Interviewer: The target is a bacterial helix-turn-helix transcriptional regulator: MVEKNPDLCDAFSPSELDFAAMRAKTAEVDGLAEVFKVLGDETRTKILYLLAHQPLCVCDLATILEMTLPAISHHLRLLKAMRLVKYVREGKMVYYSLDDDHIMNLIREAQEHLAEEA

The starting design is a 92-residue minibinder: PTKEEYFEGRLDLRLNLMADFYDQQEGYMSQARAAGDKALQRKVDAVFQEIFRQIDAMYGADMYAIEAGETDLMTDEEAYAMFQAQVDAAFN

Modelled complex:
Amino acid sequence: MVEKNPDLCDAFSPSELDFAAMRAKTAEVDGLAEVFKVLGDETRTKILYLLAHQPLCVCDLATILEMTLPAISHHLRLLKAMRLVKYVREGKMVYYSLDDDHIMNLIREAQEHLAEEA
Amino acid sequence: PTKEEYFEGRLDLRLNLMADFYDQQEGYMSQARAAGDKALQRKVDAVFQEIFRQIDAMYGADMYAIEAGETDLMTDEEAYAMFQAQVDAAFN
């Protein structure tokens, strides 16, 4: 017979969860918060979104975003450290591009979520 | 190290120098604004604009040197010290 009691967890212990296994699952997202911290900036999300459309040099990014080269460089260093962007040299030009296409998908899903009320 | 590895190292150095001295500029500018010191704000802007110009000039020179096969480039540490000395001379 299952006893039903309005009391909460401290008076009732119904859980059959494998707490050790569930705890182990949390390790699967170790470090993930750092990606979200990087994305929590207007300039960095705009940079990633632009690079999702095409590779761009620092000068292009600075022109489009109406920012100085040092200011763009500040953001690019953070993005590169998280391996969200990479660069390739093509002759004398250096172009940045997304290093991880999954970030574009994350941004797109967030955009769709925001637009749902419209 | 290959030419491409030297290029990558100097690209990284340029990026890091720009970012680090931008952060210093923002720190000095924040202090100048809190003090209401417009002359200091202009000085901060002028000093750091010159440093950024020099970082780009060094990067350009490095690119030509690497293309010519030269490997005796200023080390990252030496480059940081050179630009930091300019900041220190201006503000400390």

How does it sit on the target?

Designer: Every structure and outcome here is computed, not measured in an assay. The binder's first helix supplies most of the interface. Its E4, F7 and L11 meet the target's strands around Y87, R89 and V94, while L15, M18, A19 and Y22 lie along a target helix, from P70 to R77. Binder D12 forms a salt bridge with target K80, as D20 and D23 do with R77. From the second helix, F52 rests on target P70 and E67 pairs with R89.

Interviewer: Each trial is compared with the baseline, the best design so far. Where does N16D land?

Designer: Below it, in the prediction. N16, in the first helix, lies against target R77. Aspartate might seem a natural partner for arginine, but the variant cannot be placed reliably, so the cause is unclear. N16 stays.

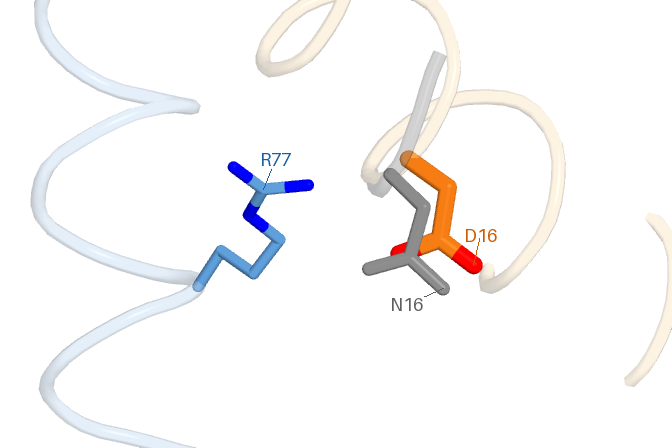
N16D beside target R77, with the old side chain gray, the new one orange and target residues blue. Dashes in these pictures mark polar contacts in a single prediction; the discussion ignores those that don't recur across predictions.

Interviewer: Is R14V deleterious to binding?

Designer: Yes, it is predicted to be. R14, also in the first helix, only grazes target L69, and with valine no dependable binding arrangement emerges. So faint a contact does not explain the loss.

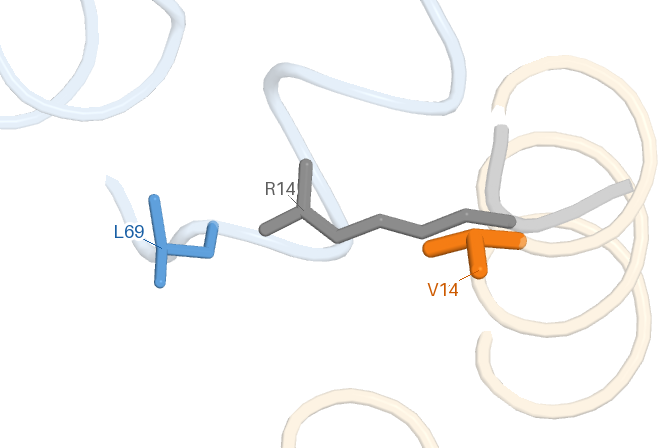
R14V near target L69.

Interviewer: Is Y64D likely to make the binder stickier?

Designer: Yes, it is predicted to be far stickier. Y64, in the second helix, has no lasting target contact, whereas aspartate forms a salt bridge with K92 in a target loop. That added charge pairing plausibly accounts for the gain. This becomes the baseline.

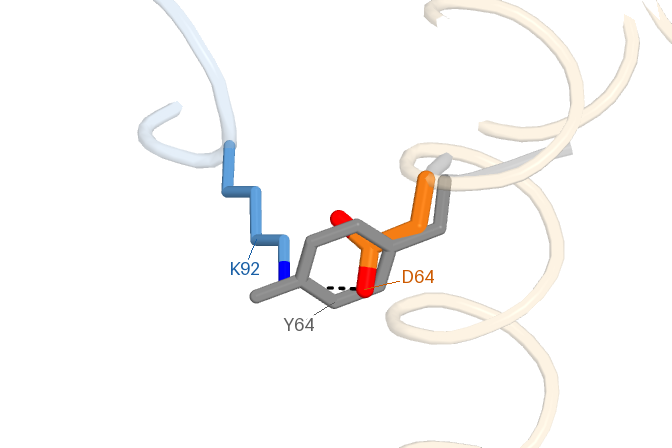
Y64D beside target K92.

Interviewer: Is R14M likely to gain or lose affinity?

Designer: It is expected to lose a great deal. R14 now brushes target V58 and L69, and the methionine variant has no trustworthy placement. Since valine also fares worse, arginine's charged tip may matter in a way these contacts do not reveal. R14 stays.

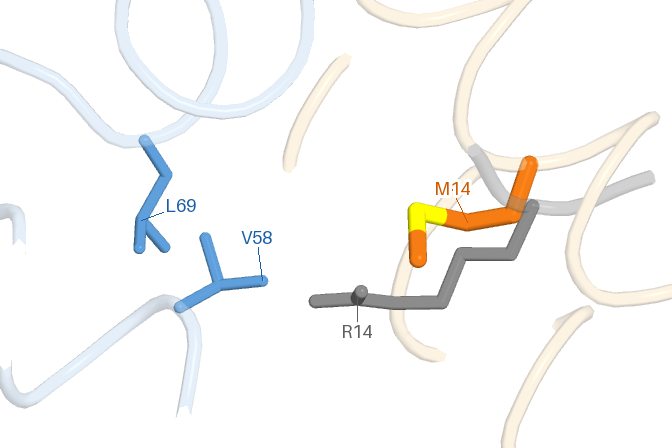
R14M near target V58 and L69.

Interviewer: Where does D23I land relative to the baseline?

Designer: Above it, as modelled, and it is carried forward. D23, in the first helix, hydrogen-bonds to target H74 and pairs with R77. Isoleucine trades both bonds for packing against H74, which binder A19 now touches too. Perhaps the aspartate's bonds do not repay the cost of drawing its charge out of water, especially with binder D20 already serving R77.

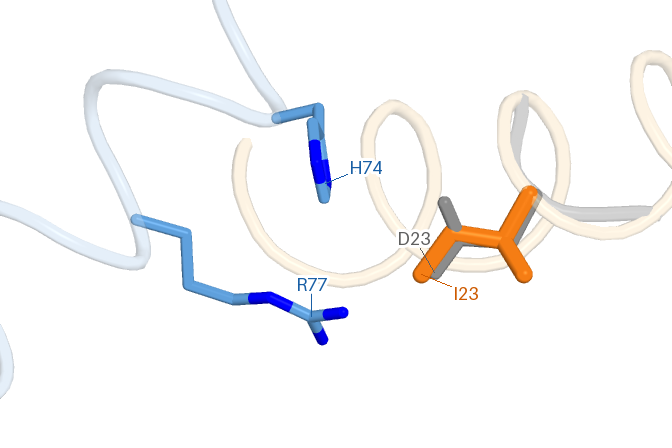
D23I beside target H74 and R77.

Interviewer: Are L11I, D56Q and M58Q together deleterious?

Designer: No, they are predicted to be advantageous, and all three join the baseline. I11 keeps leucine's contacts with target Y87 and V94 and adds R89. In the second helix, position 56 still skims target L69, position 58 still has no regular partner, and Y59 now leans on target K92. A closer fit against the strands may help, but no single replacement can take the credit.

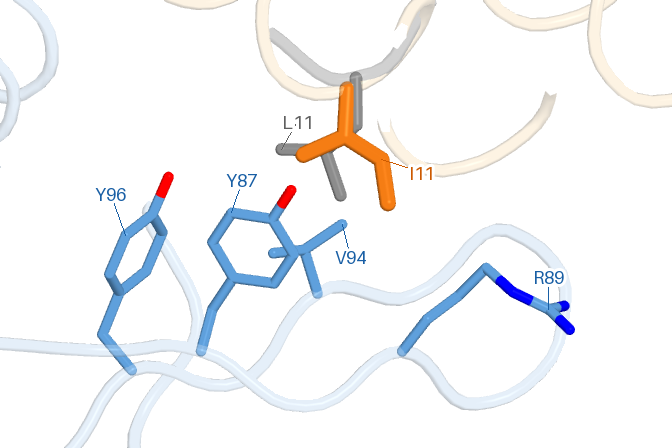
L11I among target Y87, R89, V94 and Y96.

Interviewer: Is I11N likely to make the binder stickier?

Designer: No, the prediction is less sticky. Asparagine still touches target Y87 and V94 but loses R89. Binder E8 gains a backbone hydrogen bond to Y87, while Y59 comes away from target K92. This largely nonpolar patch probably suits a hydrocarbon side chain better than an amide. I11 stays.

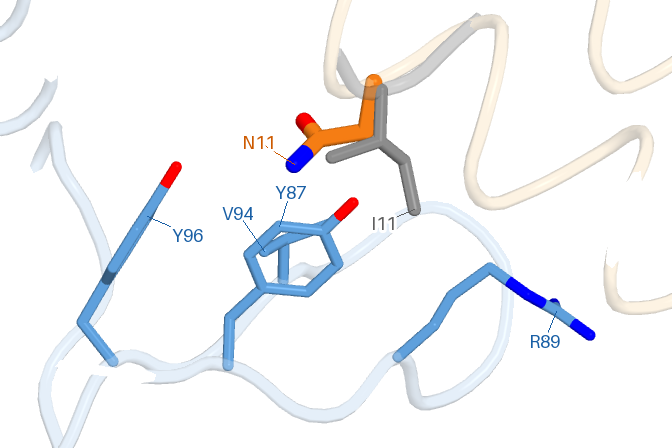
I11N among target Y87, R89, V94 and Y96.

Interviewer: Should L40R gain or lose affinity?

Designer: Likely neither; predicted affinity holds. Neither leucine nor arginine engages the target from this second-helix position, which may be why the added charge matters little. The baseline stands.

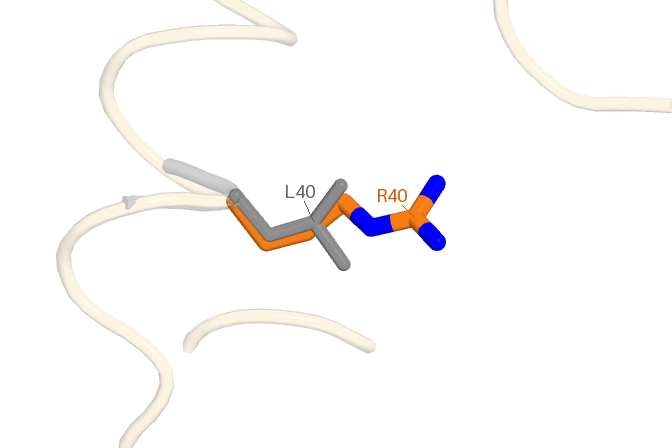
L40R, with no target residue close enough to draw.

Interviewer: Where does the combination of L15M, Q56E and A85K land?

Designer: On par in the prediction, so none is kept. L15 lies against target S73 and R77; methionine keeps R77 and exchanges S73 for L76 and K80. Binder N16 gains a hydrogen bond to R77. Position 56 still only brushes target L69, and position 85, in the third helix, stays out of the interface. The replacements could each be neutral or could offset one another.

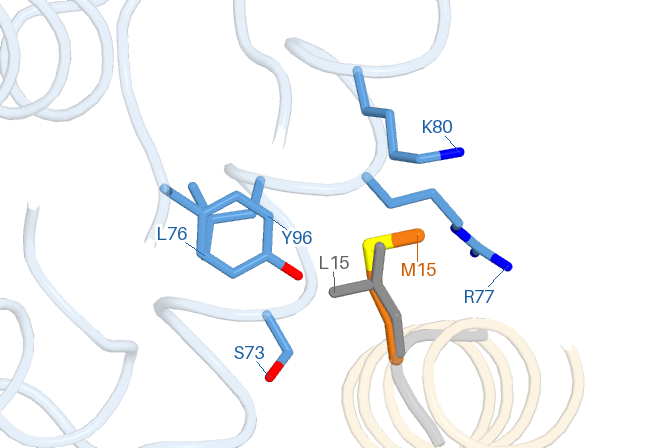
L15M among target S73, L76, R77, K80 and Y96.

Interviewer: Is I23A deleterious?

Designer: No, it is computed to be neutral. Alanine gives up isoleucine's contact with target H74 at no evident cost. That suggests the earlier gain here owes more to removing aspartate than to adding bulk. The baseline keeps I23.

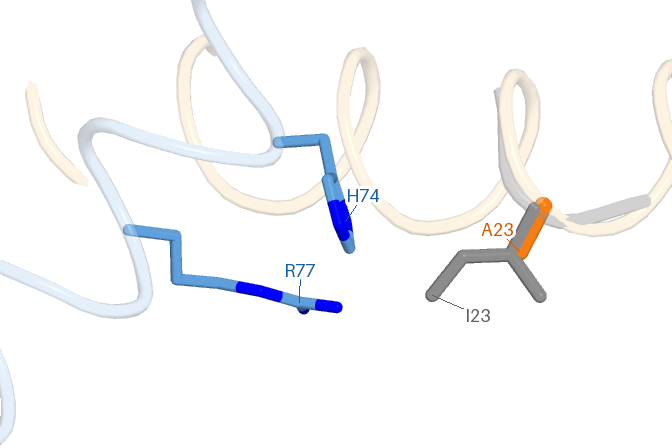
I23A near target H74 and R77.

Interviewer: Is A19S likely to make the binder stickier?

Designer: No, binding is expected to be unchanged. Serine keeps alanine's packing against target H74 and R77 and hydrogen-bonds to both. Binder L15 also reaches target L76, and N16 touches and hydrogen-bonds to R77. The new bonds may merely replace bonds to water. A19 stays.

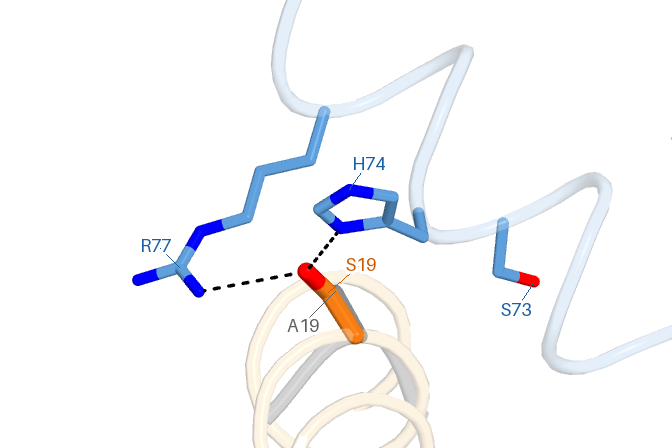
A19S beside target S73, H74 and R77.

Interviewer: Would Q31A gain or lose affinity?

Designer: Probably neither, by the prediction. This first-helix position makes no consistent target contact with either side chain, so the interface seems indifferent to it. Q31 stays.

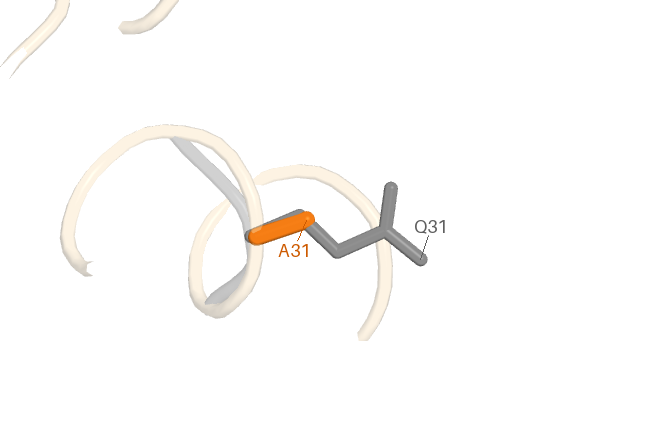
Q31A, with no target residue near enough to show.

Interviewer: Where does G60Y land?

Designer: Level with the baseline, as modelled. G60, in the second helix, scarcely reaches target K92, while tyrosine rests against it. That lysine already has binder Y59, M63 and D64 around it, so another partner may add little. G60 stays.

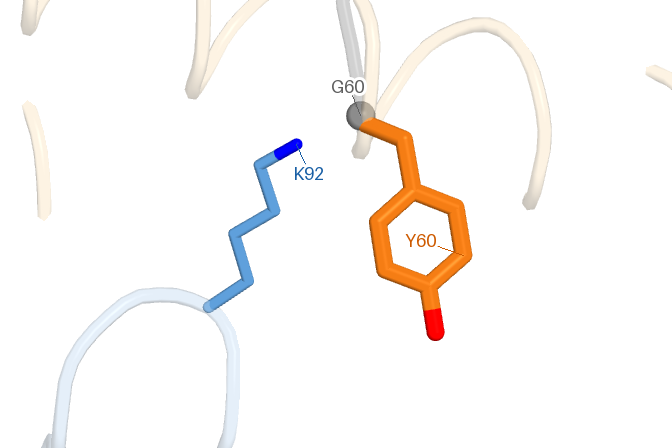
G60Y beside target K92.

Interviewer: Are E4D, A19I and F52S together deleterious?

Designer: Yes, severely so in the prediction. In the baseline, E4 pairs with target R89, A19 nestles against H74 and R77, and F52 covers P70. The variant has no reliable docked arrangement. A shorter acid might not reach, isoleucine might crowd the target helix, and serine lacks a ring to cover proline, but this trial cannot separate those possibilities.

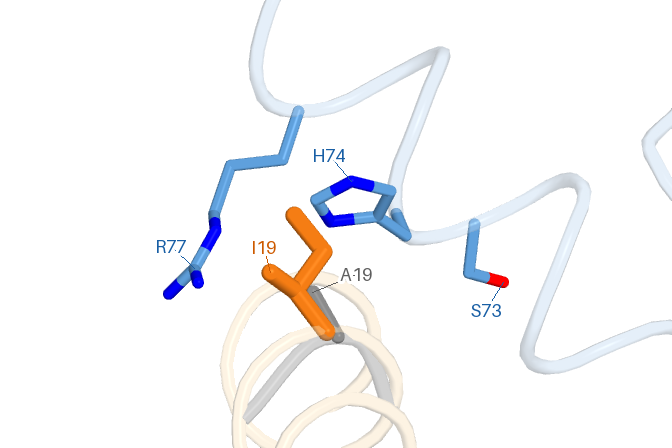
A19I near target S73, H74 and R77, with the variant laid onto the earlier design's pose.

Interviewer: Are F7Q, I23R and Q56F likely to make the binder stickier?

Designer: No, it is predicted to be far less sticky. Q7 keeps phenylalanine's contact with target R89 and adds a hydrogen bond, and F56 turns a glancing touch on target L69 into packing. However, R23 replaces the contact on H74 with a positive charge near target R77. Binder E4 also loses its salt bridge to R89, and M63 its contact with K92. Repulsion is a plausible contributor, though it is not tested alone. None is kept.

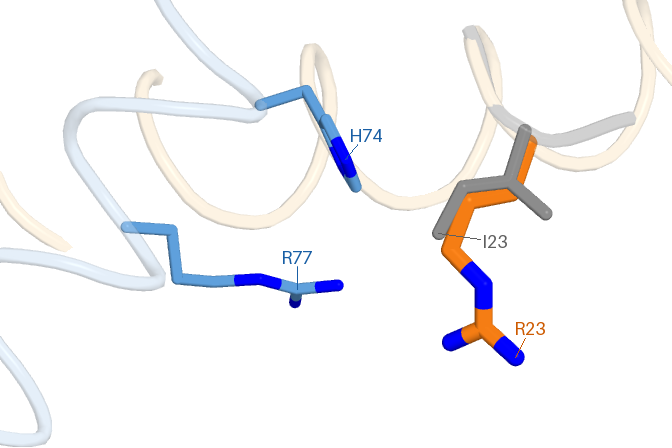
I23R near target H74 and R77.

Interviewer: Is F52W likely to gain or lose affinity?

Designer: Likely neither; computed affinity holds. Tryptophan sits on target P70 as phenylalanine does, suggesting that either aromatic face suits the proline ring. F52 stays.

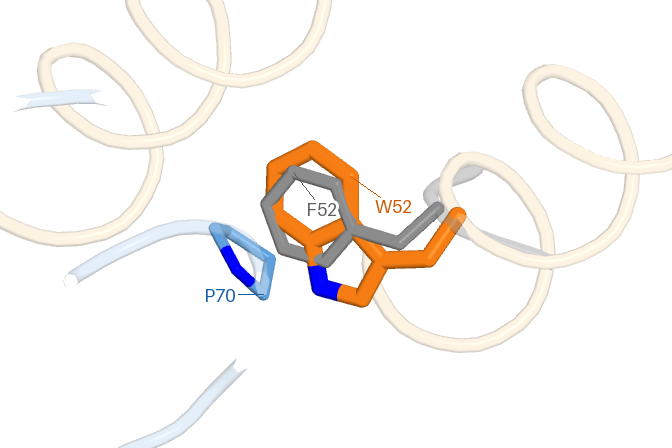
F52W beside target P70.

Interviewer: Which design is best overall?

Designer: The one carrying L11I, D23I, D56Q, M58Q and Y64D. It ranks far above the start, and its interface is predicted with confidence: PTKEEYFEGRIDLRLNLMADFYIQQEGYMSQARAAGDKALQRKVDAVFQEIFRQIQAQYGADMDAIEAGETDLMTDEEAYAMFQAQVDAAFN

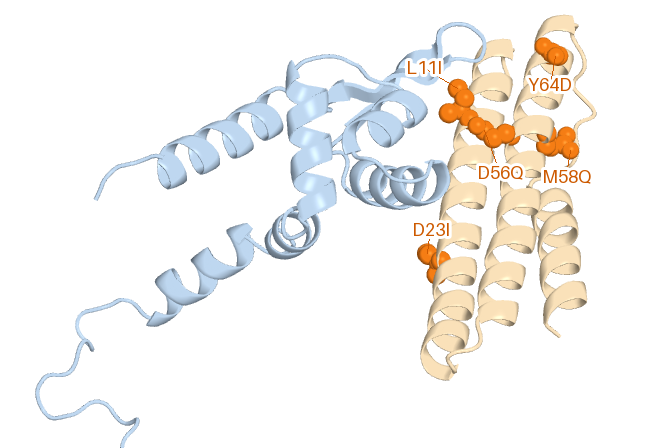
The whole final complex, with the target pale blue, the binder pale orange and side chains that differ from the start as orange spheres.

Interviewer: What does this target want from a binder?

Designer: The predictions favor acids placed to meet its basic residues: binder E4 with target R89, D12 with K80, D20 with R77, and D64 with K92, the pairing that accompanies the one large gain.

Among those charges, they favor mostly nonpolar packing. Binder F7 and I11 cover the strands, while L15, M18, A19 and Y22 follow the target helix. Y59 and M63 meet target K92, and an aromatic residue at binder position 52 covers P70. A small side chain suits position 19, and isoleucine or alanine suits position 23.

They disfavor aspartate at binder positions 16 and 23, asparagine at 11, and exchanging R14 for valine or methionine. Arginine at 23 is suspect, as are E4D, A19I and F52S, though only from combined replacements. Extra hydrogen bonds or larger side chains do not by themselves improve predicted binding.